# Reading a minibinder interface against a bacterial Knr4/Smi1-like protein

Target, a bacterial Knr4/Smi1-like domain-containing protein: MSLVENLKEHSEELGNGVEKKRVSDLEARLTISIPKDFTEYLFELNYAEVFGDPIYGIHPDDEVLDLYSQNKNMEHFRYGFLEVFANDIDGVIYIRPDTGAVYNANFGRPIANSFTEFVEMLLSEGS

Starting design, an 87-residue minibinder: QEFLNLPEEIQEALRKIYKRIYYRLNYLDRQIQGLKNSDDPYGPETQAEIREAQAEHAAIEAAMAGNDGYNTFLEERRQGPYERRRR

Computed backbone of the complex, before any changes:
Amino acid sequence: MSLVENLKEHSEELGNGVEKKRVSDLEARLTISIPKDFTEYLFELNYAEVFGDPIYGIHPDDEVLDLYSQNKNMEHFRYGFLEVFANDIDGVIYIRPDTGAVYNANFGRPIANSFTEFVEMLLSEGS
Amino acid sequence: QEFLNLPEEIQEALRKIYKRIYYRLNYLDRQIQGLKNSDDPYGPETQAEIREAQAEHAAIEAAMAGNDGYNTFLEERRQGPYERRRR
């Protein structure tokens, strides 16, 4: 099941997405290429939750939800990790843009091969 | 307890507000840490940014001190076991 399909089925609150231009503008500002599954999430939803914890998106009026604000000038981003999510149990969650692999704050090895896989793992643990 | 007596719709709305406040505090903590680990952590501009973030963090904590609904929200997040994890 795709990331967007999983989120539509399981998220209590959903956004309405953003135009593709806003996604490409974000990629230019951060000088990265965001993995395809995550850009589809931005385009289709731009806001969703996993068990009540929000996934970041393009939210210039709310730094806490905003990918740019959560990553610009941050140490983790200088080392090649895009912060996209956090909850109290799993901590802060990052995507490595060049591979799509997902990491926690350990950074030692990926905890999932894609953000889609990571969300599937979380949903299966809660069900 | 007074929070839990509110209508369900009001509790839901307040929980969303409390969640955003909680994540704002976490964001400020990470911002402060990032500034302390920056290229010029003791520079006057960096120190001013740290003080501003610390001041906002303290102001939010002070504003939420004694707030029954926020404390209920925090306790729900800090309950240990799995029962609350995926709500």

All structures and outcomes described here were predicted by a model, and none was measured in an experiment.

The target site was rich in acidic residues, including Glu49, Asp53, Asp62, Glu63, Glu83 and Asp88, with nonpolar surface at Phe51, Pro54, Val64 and Ile89. The binder faced it with lysines, arginines and tyrosines from helix 1, and with further arginines from helix 3 and the tail.

Each variant was made from, and compared with, the best design so far, called the reference. Substitutions were carried forward only when their variant became the reference.

## The edges of the interface

In this model, K16Y/R85W appeared to leave the binder worse at binding the target. Binder Lys16 had formed a salt bridge with target Glu13, while Arg85 in the tail had paired with target Asp90 and rested against Ile89. The variant could not be placed reliably, so the loss of two complementary charges was only a plausible explanation.

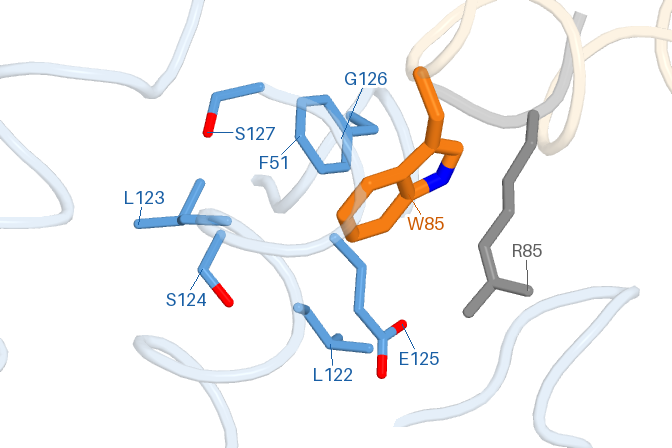
R85W, with the variant overlaid on the earlier pose near target Phe51, Leu122 and Glu125; the old side chain is gray, the new one orange and target residues blue. These views use one predicted model apiece and draw its polar contacts as dashes; the discussion ignores those that don't recur across predictions.

E83S appeared inconsequential for predicted binding. Neither glutamate nor serine at this helix 3 position kept a lasting contact with the target. Binder Arg30 gained a hydrogen bond to target Tyr56, without evident benefit.

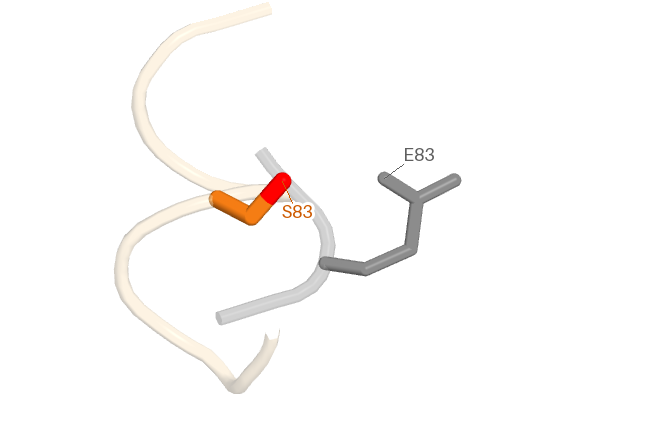
E83S, with no target residue near enough to draw.

## Helix 1 and the target loop around Gly52

K19E/Q31D, placed in the reference, seemed highly unfavorable to modelled binding. Binder Lys19 had paired with target Glu49 and hydrogen-bonded to the Gly52 backbone, whereas binder Gln31 had only grazed target Met74. No dependable bound arrangement emerged. Repulsion from the acidic surface was a likely cause, though neither substitution was tested alone.

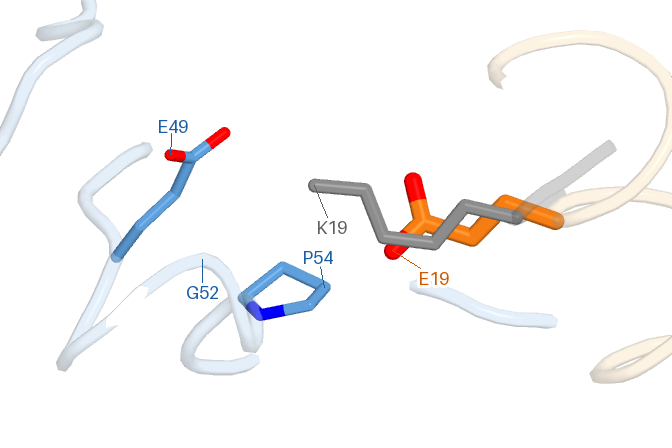
K19E beside target Glu49, Gly52 and Pro54.

The Y23W variant looked like a large improvement in predicted binding, and it became the reference. Binder Tyr23 had hydrogen-bonded to target Asp53 and lain against Pro54 and Val64. Tryptophan instead bonded to the target's Gly52 backbone and covered Asp53, Pro54 and Leu65. Its indole offers both a broad face and an NH donor, which probably suited this loop.

Nearby, binder Tyr27 and Arg30 gained hydrogen bonds to target Glu63 and Tyr56, respectively. Binder Lys19 gave up its bond to target Gly52, and binder Arg24 its contact with target Val64.

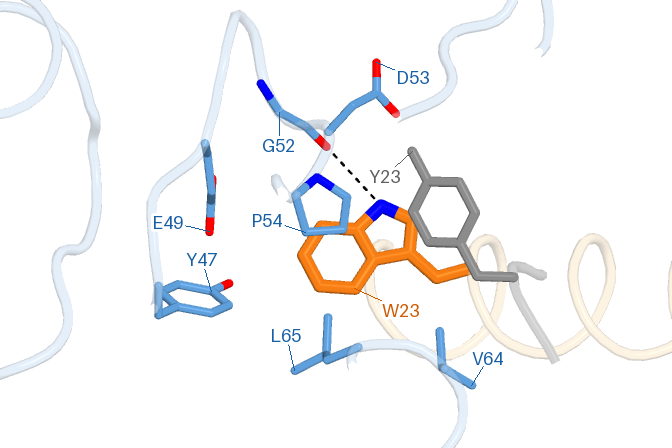
Y23W among target Gly52, Asp53, Pro54, Val64 and Leu65.

Once R20V/Y27P was in place, the binder was predicted to bind far more loosely. Binder Arg20 had paired with target Asp62, and binder Tyr27 had lain across target Glu63, Val64 and Gln70. The variant's placement was uncertain, but valine cannot form a salt bridge and proline tends to disrupt a helix, so either could have contributed.

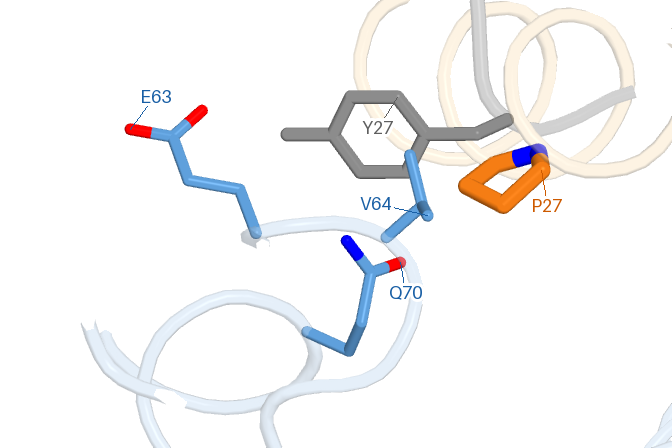
Y27P facing target Glu63, Val64 and Gln70.

In this model, W23Y/R85M appeared to leave the binder much worse at binding. The restored Tyr23 resumed its earlier contacts, and binder Tyr27 lost its hydrogen bond to target Glu63. Binder Arg85 had paired with target Asp90 and Glu125, whereas methionine lay against target Phe51 and Gly126. The earlier single substitution at position 23 suggested that losing tryptophan could explain much of the decline.

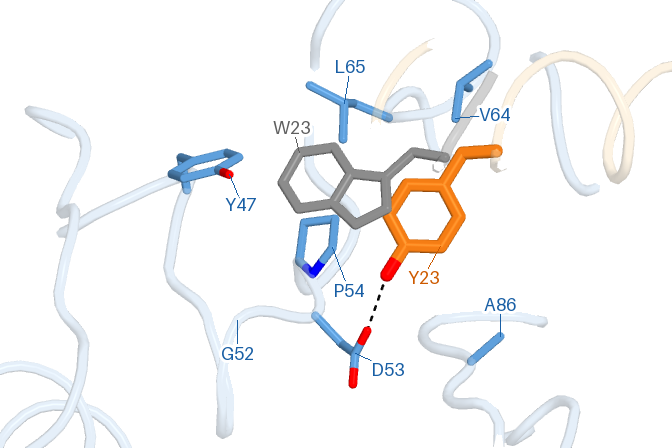
W23Y near target Gly52, Asp53, Pro54 and Val64.

## The charged flanks and helix 3

R77F appeared strongly detrimental to predicted binding. From helix 3, binder Arg77 had formed salt bridges with target Asp53 and Asp88. Phenylalanine merely rested against target Gly52, and binder Trp23 lost its contact with target Asp53. A neutral ring apparently could not replace a positive charge between these acids.

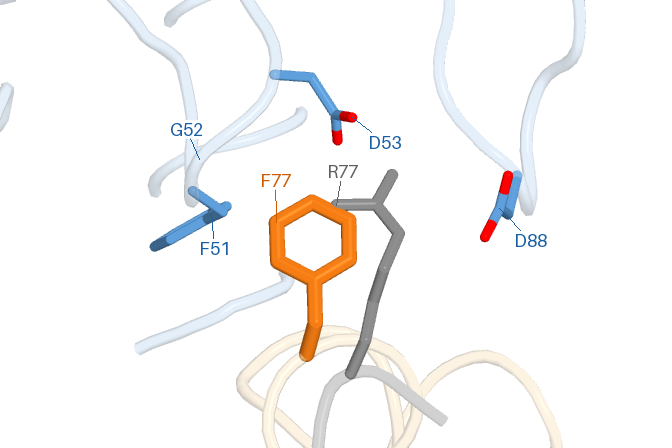
R77F with target Phe51, Gly52, Asp53 and Asp88.

R24L, introduced into the reference, seemed to make no difference to computed binding. Binder Arg24 in helix 1 had paired with target Glu63, while leucine only brushed target Val64. Unlike those of binder Arg77, this salt bridge appeared dispensable.

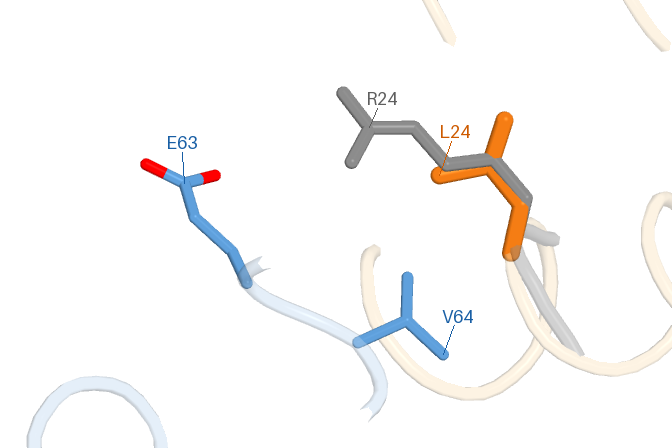
R24L beside target Glu63 and Val64.

The R24Y/R85I variant looked like a wash in the prediction. Binder position 24 exchanged its salt bridge for packing against target Val64, and Ile85 kept none of arginine's contacts with target Ile89, Asp90 and Glu125. Binder Arg77 gained a hydrogen bond to the target's Gly52 backbone, while binder Trp23 lost contact with target Asp53. Either the replaced arginines mattered little, or gains and losses cancelled.

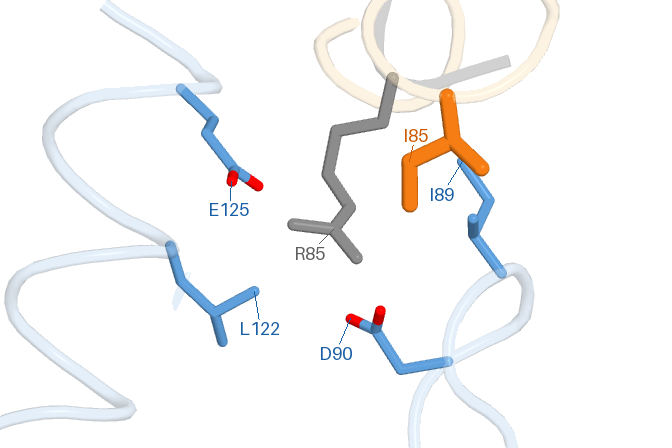
R85I near target Ile89, Asp90, Leu122 and Glu125.

With F73Y/P81V in place, the binder was expected to bind more tightly, and this variant became the reference, retaining Y23W. Both positions lay in helix 3, where neither ring at 73 engaged the target consistently. Binder Pro81 had touched target Phe51, whereas valine settled against target Asp88 and Ile89.

Binder Arg84 now reached target Phe51, and target Gly52 gained packing from binder Trp23 and a backbone hydrogen bond from binder Arg77. Removing proline may have let the helix seat better, but neither substitution could be credited separately.

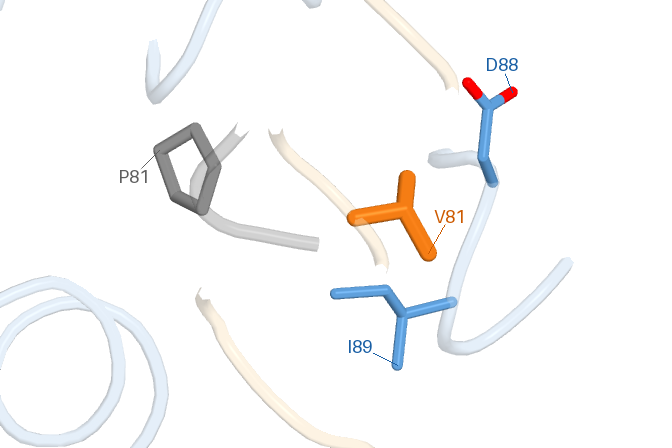
P81V beside target Asp88 and Ile89, with the old binder overlaid on the new pose.

## Along helix 1 and the binder's loops

In this model, R30L appeared to weaken binding. Binder Arg30 had hydrogen-bonded to target Tyr56 and paired with target Glu83, while leucine offered nonpolar contact with target Val92. Among other shifts, binder Arg20 lost its salt bridge to target Asp62 and binder Lys16 gained one to target Glu13. The new packing probably could not repay the loss of arginine's polar interactions.

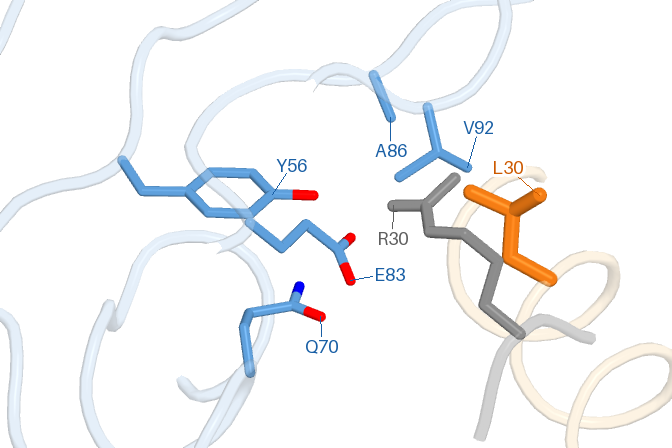
R30L among target Tyr56, Glu83 and Val92.

W23N/R84L appeared very harmful to modelled binding. Binder Trp23 had spanned target Glu49, Gly52, Asp53, Pro54 and Leu65, of which the small asparagine retained only Pro54. Binder position 84 moved from target Phe51 and Gly126 to Ile89, and binder Arg77 lost its bond to target Gly52. Uncovering the loop was a likely cost, although R84L may have added to it.

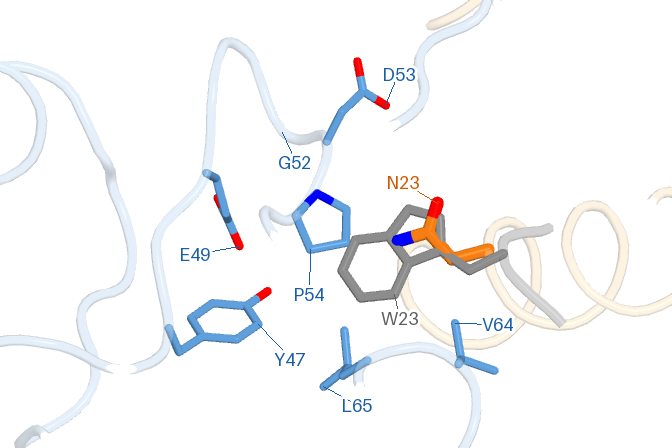
W23N with target Glu49, Gly52, Asp53, Pro54 and Leu65.

N37D, placed in the reference, seemed inconsequential for predicted binding. Binder Asn37, late in helix 1, had made only glancing contact with target Glu75 and Arg78. Aspartate brought a negative charge close to that glutamate, which was perhaps tolerated because water screens charges at the rim of an interface.

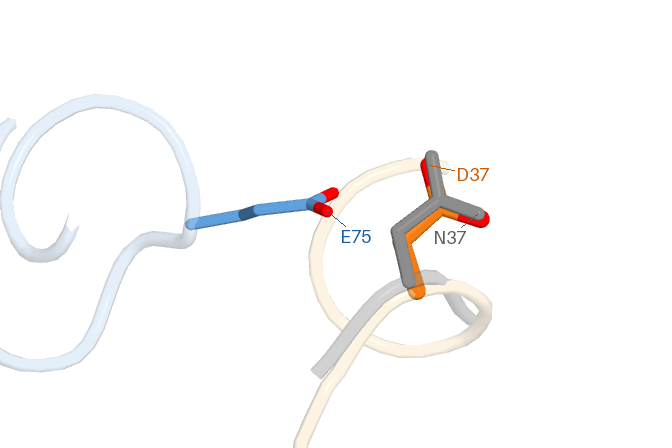
N37D next to target Glu75.

The L4E variant looked no different in computed binding. Neither leucine nor glutamate in the binder's N-terminal loop made persistent contact with the target, which fitted the result.

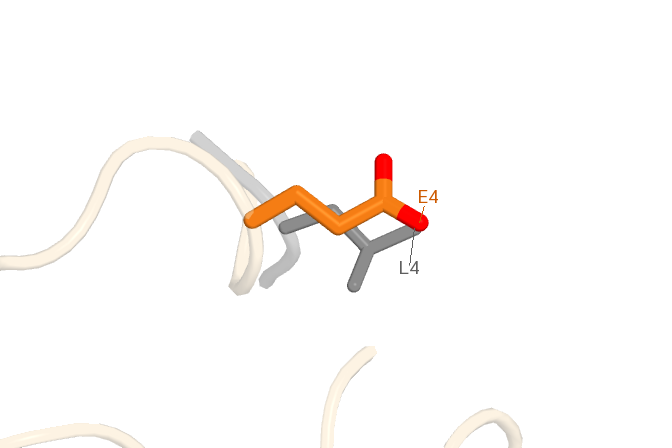
L4E, with no target residue within drawing distance.

Once W23L was made, the binder was predicted to hold the target more loosely. Leucine kept only target Pro54 from tryptophan's broad footprint, and its side chain could not hydrogen-bond. Binder Lys19 regained its bond to target Gly52, but binder Tyr27 and Arg77 lost theirs to target Glu63 and Gly52, respectively. Hydrophobicity alone seemed insufficient at position 23.

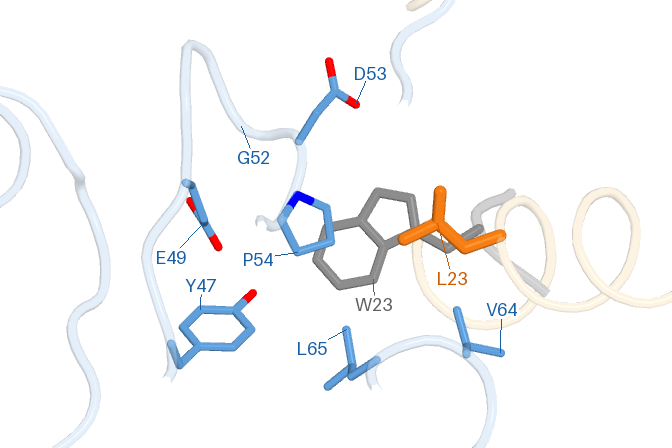
W23L facing target Gly52, Asp53, Pro54 and Leu65.

In this model, D39V appeared to leave binding no better or worse. Binder Asp39, in the loop after helix 1, had both leaned against target Arg78 and paired with its charge. Valine preserved just the packing, suggesting that this peripheral salt bridge contributed little.

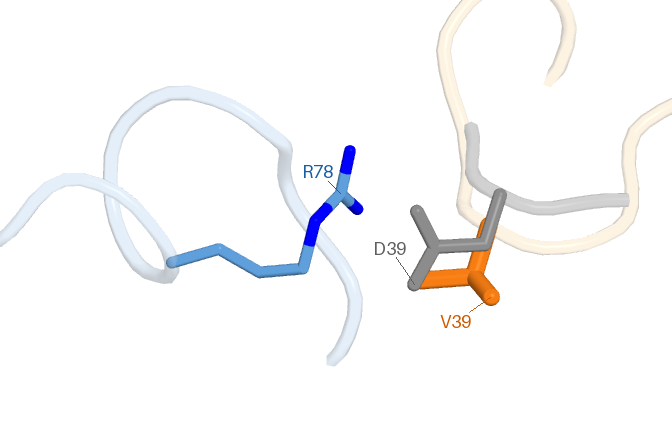
D39V beside target Arg78.

R87F appeared neutral for predicted binding. Arg87, at the binder's C terminus, had rested against target Glu125, while phenylalanine found no stable partner. Chain ends are often mobile, which may explain why the contact was expendable.

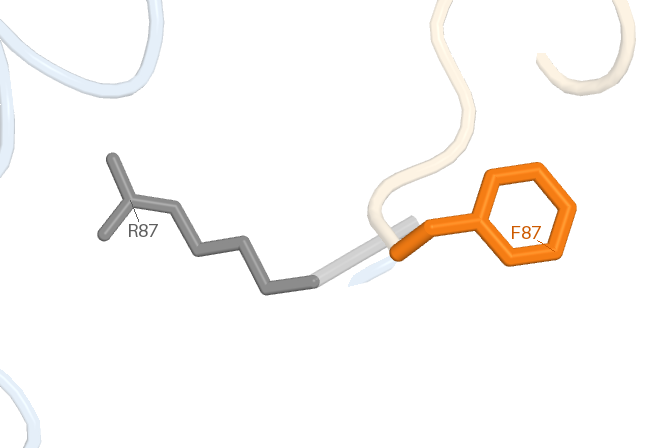
R87F, with the old binder overlaid on the new pose and no target residue close enough to show.

## The patch around target Glu63 and Val64

R24L/Q79R, introduced into the reference, seemed unfavorable to modelled binding. Binder position 24 again traded its salt bridge to target Glu63 for a faint contact with Val64. Position 79 in helix 3 had no lasting target contact before or after, and binder Lys16 gained a salt bridge to target Glu13. Since R24L alone had been neutral in an earlier reference, the contacts did not explain the decline.

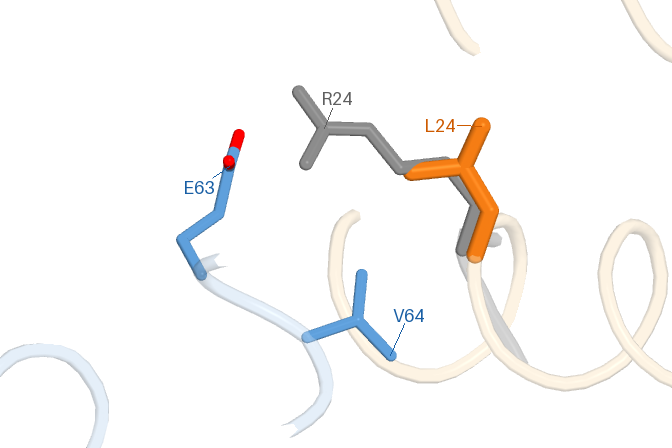
R24L near target Glu63 and Val64.

The Y27R variant looked like a step backward in predicted binding. Binder Tyr27 had hydrogen-bonded to target Glu63 while covering it, Val64 and Gln70. Arginine still lay against target Val64 and Gln70, and added a salt bridge to Glu63 and a hydrogen bond to Gln70, while binder Trp23 lost its packing against target Gly52. A rigid ring may have fitted this patch better than a flexible, charged chain that is costly to remove from water.

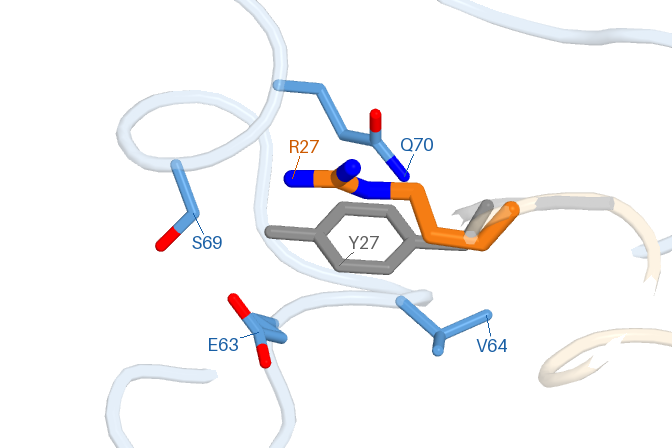
Y27R among target Glu63, Val64, Ser69 and Gln70.

## The interface as a whole

The best design carried Y23W/F73Y/P81V. It was predicted to bind far better than the start, and its interface was modelled with confidence.

Its sequence: QEFLNLPEEIQEALRKIYKRIYWRLNYLDRQIQGLKNSDDPYGPETQAEIREAQAEHAAIEAAMAGNDGYNTYLEERRQGVYERRRR

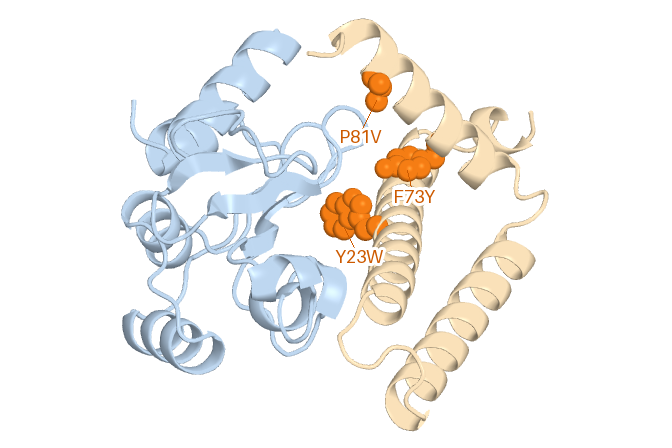
The whole final complex, with the target pale blue, the binder pale orange and side chains that differ from the start as orange spheres.

The predictions favored a binder with aromatic side chains and well-placed positive charges. Binder position 23 did best with tryptophan, which covered the target loop around Pro54 and hydrogen-bonded to the Gly52 backbone. Position 27 preferred tyrosine to arginine against target Glu63, Val64 and Gln70. Arginine was favored at position 30, facing target Tyr56 and Glu83, and especially at 77, between target Asp53 and Asp88. Binder Tyr73 and Val81 were favored as a pair, with only the valine in steady contact with the target. Binder Lys19 and Arg20 seemed worth keeping, though that evidence came from paired substitutions.

Binder positions 4, 37, 39, 83 and 87 tolerated the substitutions tried, and positions 24 and 85 did so in some variants. The predictions argued against smaller side chains at 23 and nonpolar replacements at 30 or 77, and less directly against proline within helix 1 or new acids facing the acidic center of the site.